# A nanobody against a Bifidobacterium metallopeptidase family protein

The target is a metallopeptidase family protein from Bifidobacterium: MFGTRLPRYRTRTGMFDDMVAAQVRRLGQAWPELIRPLQFAVEDVPPSDPTPWQTEPNMTSQCFPASHGIPARVVLYRMPLQTEASTKLELQLAVRDELVARIAELYGRRPEEIDPDWGL

The starting nanobody, numbered sequentially along its chain: QVQLVETGGGLVQPGGSLRLSCTASGFTLNTVNMYWVRQAPGKGLEWLSGIRYDVPLISYARSVKGRFTISRDNAKNTLYLQMNSLQPDDTAVYFCVKIDRDPDTGEEFEYWGQGTQVTVSS

Predicted complex (target, then binder):
Amino acid sequence: MFGTRLPRYRTRTGMFDDMVAAQVRRLGQAWPELIRPLQFAVEDVPPSDPTPWQTEPNMTSQCFPASHGIPARVVLYRMPLQTEASTKLELQLAVRDELVARIAELYGRRPEEIDPDWGL
Amino acid sequence: QVQLVETGGGLVQPGGSLRLSCTASGFTLNTVNMYWVRQAPGKGLEWLSGIRYDVPLISYARSVKGRFTISRDNAKNTLYLQMNSLQPDDTAVYFCVKIDRDPDTGEEFEYWGQGTQVTVSS
């Protein structure tokens, strides 16, 4: 059984997760006190039954404030983000911008305060 | 010297729950990325979930989203997979996997447990 090699983690999923990890690491180096308390997740698709104020058919990310000992969380939705981006660079920038926007939202700040390159 | 030992598999009825454990020796879990993978009878390997060491990032495949939860207890050097709402098509051998990347060459090395059988049947 174990003589068969596992497919390497180089699928579109694995590459996406590496992009997210790289941005979280970059932001955590710049803003350790903002990033350290947070949890990050990647999911393939957004919730099928979102709340009424969050019923965007192409939701790309979401944040959840800390509650009852559960850390604040930022979730990226991989399939909508991959669908919107035409190139690897576009996807990397979209991942950056979504993370920065949700982190800024959690802290009540403008995205440019977290990353001056946001949106550029 | 790296060893991964999965436990917690077994027979469960549809809708039931199991918690798999993966105890690591020869390394510490908080220094590597860890993954759960399964192989159903007659099927290829399916990646399920990952937890990263370098950032607090967790990922799930669509097939297990909302039903399975990966977690890690660094004090016990143990990785977990909590599996809820199990269905017959979750029947498989479940493996925990450590994937290292050589920083000099970029080459990836896979270390596998022996696997634990999960069978979901009435």

All structures and outcomes here are computed predictions, and none has been measured.

## CDR1, CDR2 and the target's helical surface

The first mutant is V55M, in the binder's CDR2, where Val55 rests against the target's helical residues Ala21, Val24 and Arg25. It ranks far worse than the starting design, which serves as the reference, the best design so far. The binder can no longer be placed reliably on the target, perhaps because methionine is too long for a space that suits valine.

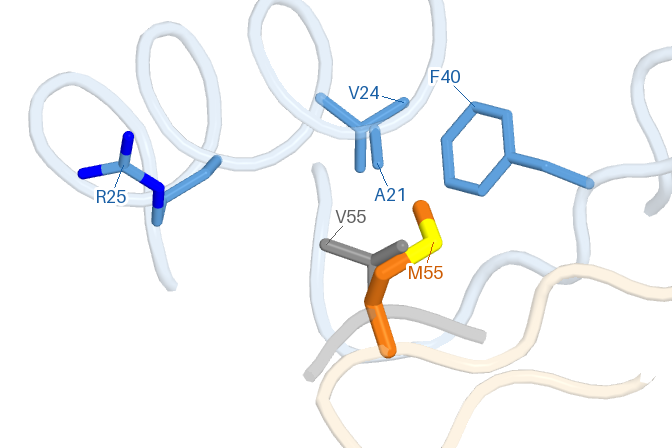
V55M beside target Ala21, Val24 and Arg25, with the old side chain in gray, the new one in orange and target residues in blue. In every panel, a dashed line is a polar contact in that particular model; the discussion ignores those that don't recur across predictions.

In CDR1, Y35W enlarges the ring of Tyr35, which touches the target's Tyr9. Predicted binding is about the same. Trp35 meets target Arg8 instead, and the binder's Glu110 and Tyr111 gain contacts nearby, while framework Val37 and Trp47 lose theirs with target Leu6 and Tyr9. The gains and losses seem to cancel, and the change is not kept.

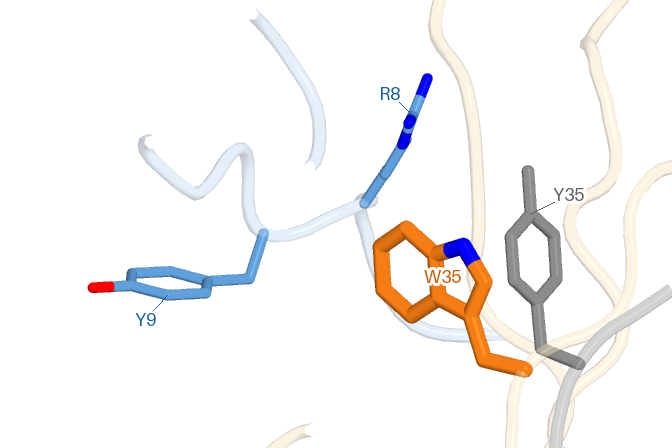
Y35W with target Arg8 and Tyr9.

The next mutant combines R52Y and P56G in CDR2. Arg52 forms a salt bridge with target Asp18 and touches Ala21, but lies near the positive charge of target Arg25. Pro56 leans on the target's strand residue Phe40 and hydrogen-bonds to its backbone. The pair ranks about level with the reference and is not carried forward. Tyr52 hydrogen-bonds to target Tyr9 and Asp18 and lies against Asp17 and Ala21, whereas Gly56 only grazes Phe40. One change may be offsetting the other.

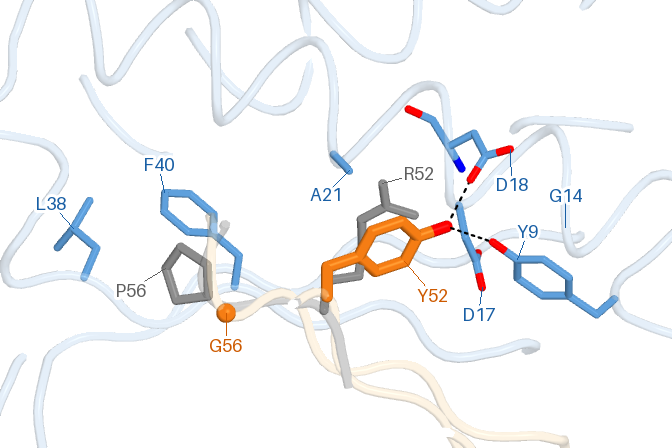
R52Y and P56G with target Tyr9, Asp17, Asp18, Ala21 and Phe40.

D54G and E108V remove two acidic side chains from the binder. Asp54 in CDR2 forms a salt bridge with target Arg25, while Glu108 in CDR3 hardly reaches target Arg10. Together they are predicted to diminish binding sharply, and no dependable pose emerges. The lost salt bridge is a plausible cause, though neither change is tried alone.

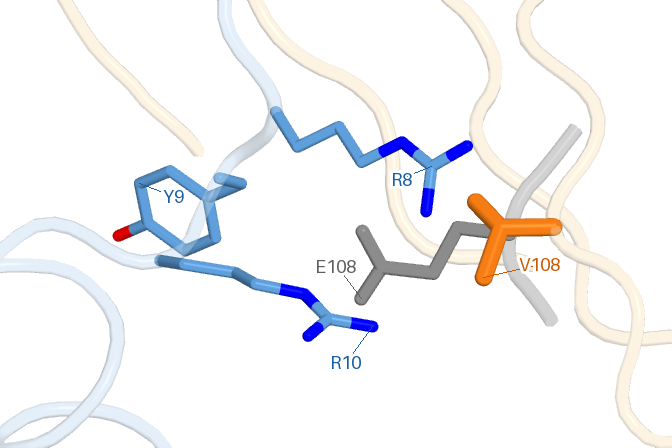
E108V, laid onto the reference pose, near target Arg8, Tyr9 and Arg10.

P56G by itself takes the proline ring away from target Phe40 and leaves the binder's Arg52 in place. This is a much poorer predicted binder, with no settled position on the target. Proline restricts the backbone, so it may hold CDR2 in shape for pairing with the strand. Since the same change is tolerated alongside R52Y, Tyr52 appears to compensate for it.

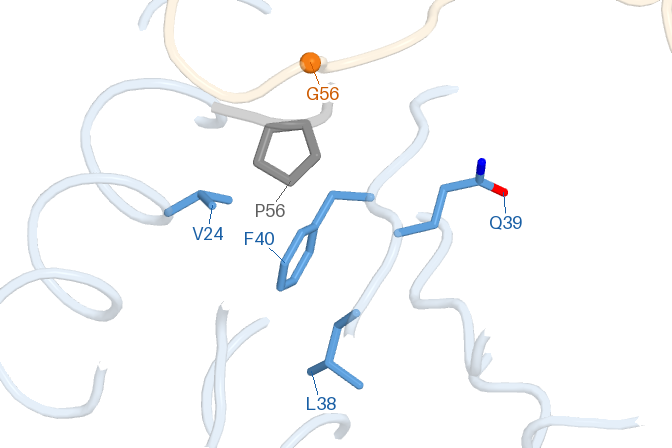
P56G with target Val24, Leu38, Gln39 and Phe40.

Y35K puts a flexible, charged side chain in place of the CDR1 ring that touches target Tyr9. The modelled interaction gets weaker. Lys35 finds no lasting partner, and the binder's Val37 and Trp47 again let go of target Leu6 and Tyr9, although CDR3 picks up contacts with target Arg8. Given that tryptophan is tolerated, position 35 seems to prefer an aromatic ring.

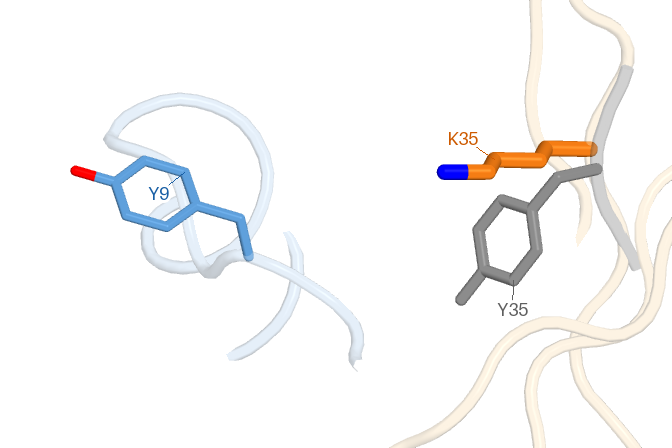
Y35K next to target Tyr9.

Y35L and V55W shrink the binder residue beside target Tyr9 and enlarge the one against target Ala21, Val24 and Arg25. The modelled interface deteriorates badly, leaving no trustworthy contacts to inspect. The missing ring at 35, crowding at 55 or both could be responsible.

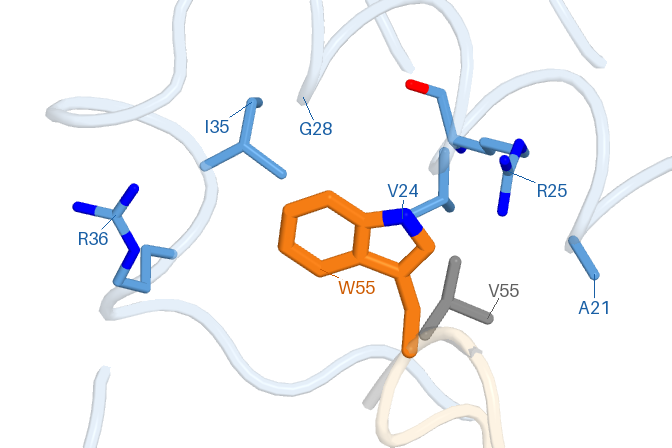
V55W among target Ala21, Val24, Arg25 and Ile35.

## CDR2 between helix and strand

Y35I comes paired with L57T. The binder's Tyr35 touches target Tyr9, and its Leu57 spans helix and strand, contacting target Val20, Ala21, Phe40 and Ala41. The mutant ranks far worse, and its placement is uncertain. Threonine may bring an unwelcome hydroxyl into a nonpolar patch, but its effect cannot be separated from the loss of the Tyr35 ring.

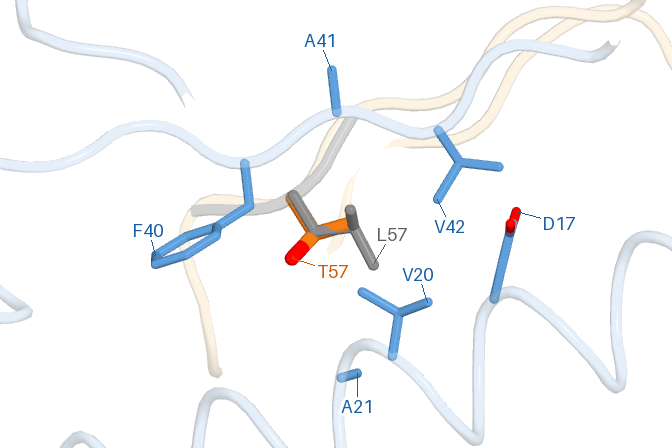
L57T with target Val20, Ala21, Phe40 and Ala41.

L57H alters only the leucine in that patch. It is predicted to diminish binding greatly, and the complex has no convincing arrangement. Histidine's polar ring is probably a poor match for these hydrocarbon surroundings.

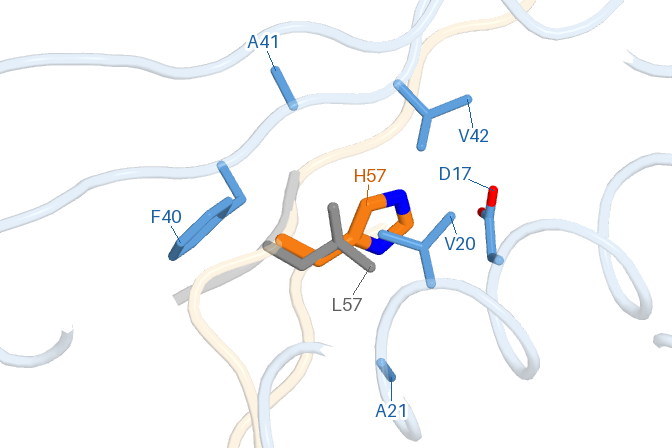
L57H, laid onto the reference pose, among target Val20, Ala21, Phe40 and Ala41.

P56N and L57F replace adjacent binder residues that both touch target Phe40. The modelled interaction becomes much weaker, without a well-defined pose. Phenylalanine is nonpolar but may be too bulky, and asparagine lacks proline's rigidity; either could account for the result.

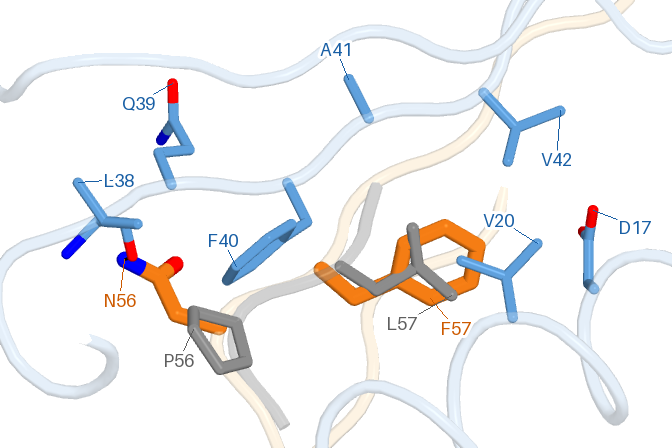
P56N and L57F near target Val20, Gln39, Phe40 and Ala41.

P56Q replaces the proline against target Phe40, while G106S changes a CDR3 glycine that has no consistent contact with the target. The result is a far poorer predicted binder whose contacts cannot be read with confidence. Losing the proline is the likelier cause, judging by P56G, although G106S may contribute.

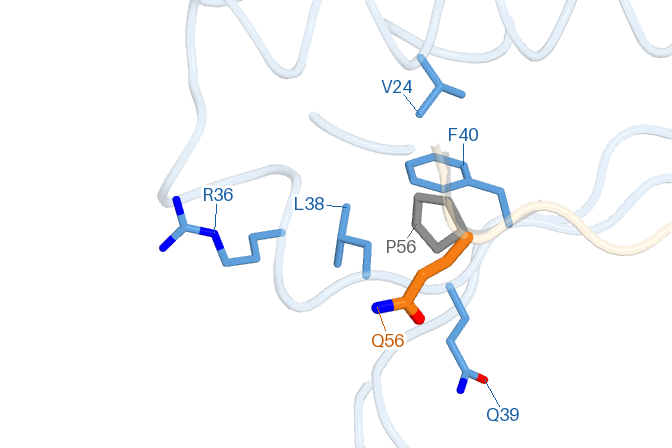
P56Q with target Val24, Leu38, Gln39 and Phe40.

V55W alone puts tryptophan where the binder's valine meets target Ala21, Val24 and Arg25. The modelled interface deteriorates severely, and again no reliable pose appears. This change is therefore harmful even without Y35L. As with methionine, a lack of room is the likely reason.

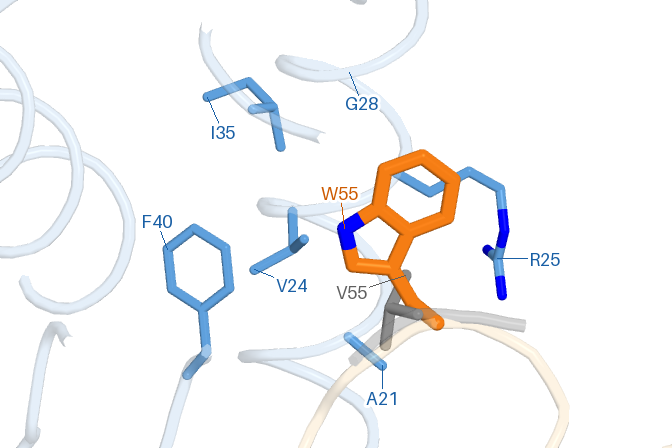
V55W beside target Ala21, Val24, Arg25 and Phe40.

R52P swaps the binder arginine that pairs with target Asp18 for proline. It ranks far worse, with no clear placement on the target. Proline's side chain offers Asp18 neither a charge nor a hydrogen bond, and it may also distort CDR2. The starting design is still the reference.

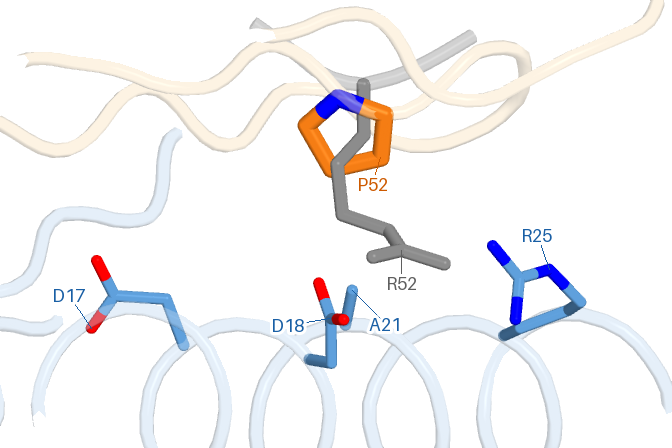
R52P with target Asp17, Asp18, Ala21 and Arg25.

## The strand edge and the acidic patch

I58V trims a methyl group from the binder's Ile58, a CDR2 residue whose backbone hydrogen-bonds to those of target Phe40 and Val42. The change is predicted to boost binding, and this mutant becomes the reference. Val58 keeps the strand pairing and now touches target Ala41. The binder's Ser59 also reaches target Val42, though its Pro56 and Arg62 no longer press against target Phe40 and Asp44. Valine suits a strand just as isoleucine does, and its smaller size may let the chains settle together more comfortably.

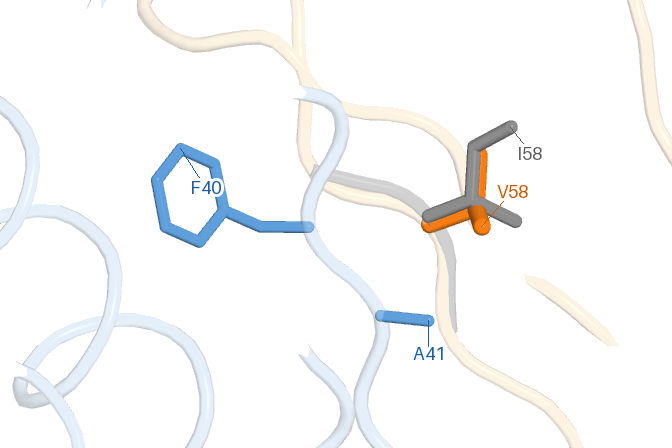
I58V alongside target Phe40 and Ala41.

On that background come L57V and S59V, both in CDR2. Leu57 sits between the target's helix and strand, and Ser59 hydrogen-bonds to target Asp17 and touches Val42. The modelled interface improves, and both changes join the reference. Val57 trades leucine's contacts for target Val24, while Val59 lies against target Asp17 and Val42 without the hydrogen bond. The binder's Pro56 now rests on target Val24 and Phe40, and its Tyr60 backbone bonds to target Arg78, although its Lys65 loses a salt bridge to target Glu43. A run of compact, strand-favoring valines may steady this edge, but neither change can be credited alone.

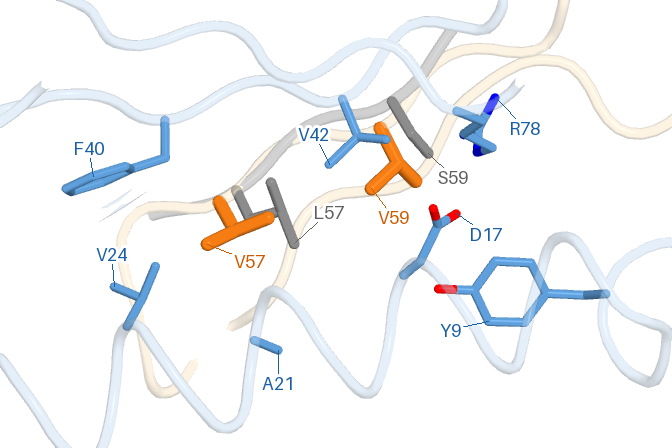
L57V and S59V with target Asp17, Val24, Phe40 and Val42.

R52Y is now made on this reference, replacing the binder arginine that pairs with target Asp18 and sits close to target Arg25. The mutant is a better predicted binder, and the change is kept. Tyr52 lays its ring against target Asp17 and Ala21 and hydrogen-bonds to the Asp18 side chain and the backbones of both aspartates. It probably helps by preserving a polar link while removing the repulsion from Arg25, which fits its earlier compensation for P56G.

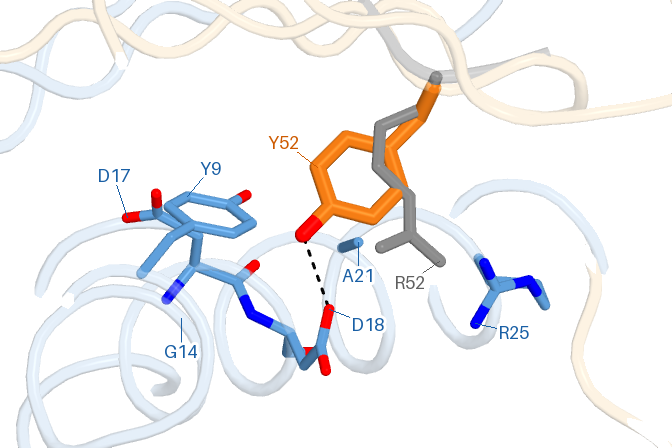
R52Y with target Asp17, Asp18, Ala21 and Arg25.

## The interface as a whole

The best design carries R52Y, L57V, I58V and S59V. It ranks far better than the start, and its interface is predicted with confidence.

Its sequence: QVQLVETGGGLVQPGGSLRLSCTASGFTLNTVNMYWVRQAPGKGLEWLSGIYYDVPVVVYARSVKGRFTISRDNAKNTLYLQMNSLQPDDTAVYFCVKIDRDPDTGEEFEYWGQGTQVTVSS

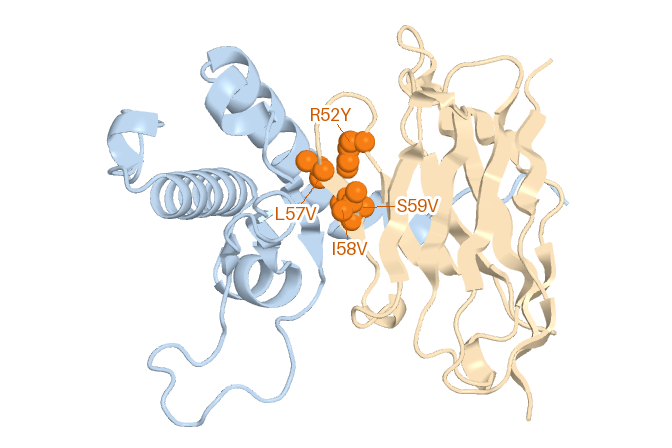
The final complex, with the target in pale blue, the binder in pale orange and the side chains that differ from the start as orange spheres.

The predictions favor a binder whose CDR2 engages the target's helix and strand together. On the helix, they favor tyrosine at binder position 52, against target Asp17, Asp18 and Ala21, and a compact valine at 55. The binder's Asp54 seems worth keeping for its salt bridge to target Arg25, though it is never changed alone.

Along the strand, the backbones of binder residues 56, 58 and 60 pair with target Phe40 and Val42. The preferred side chains here are proline at 56 and small, branched, nonpolar valines at 57 to 59, with 57 and 59 supported only as a pair. Around this core, framework Val37, Leu45 and Trp47 cover the target's N-terminal stretch, CDR3's Glu110 hydrogen-bonds to that stretch's backbone, and its Glu108 forms a salt bridge with target Arg10.

The predictions argue against long or bulky side chains at binder position 55, histidine at 57, proline at 52 and removing Pro56 without compensation. They also favor leaving an aromatic ring at 35, even though it makes no steady target contact in the final model.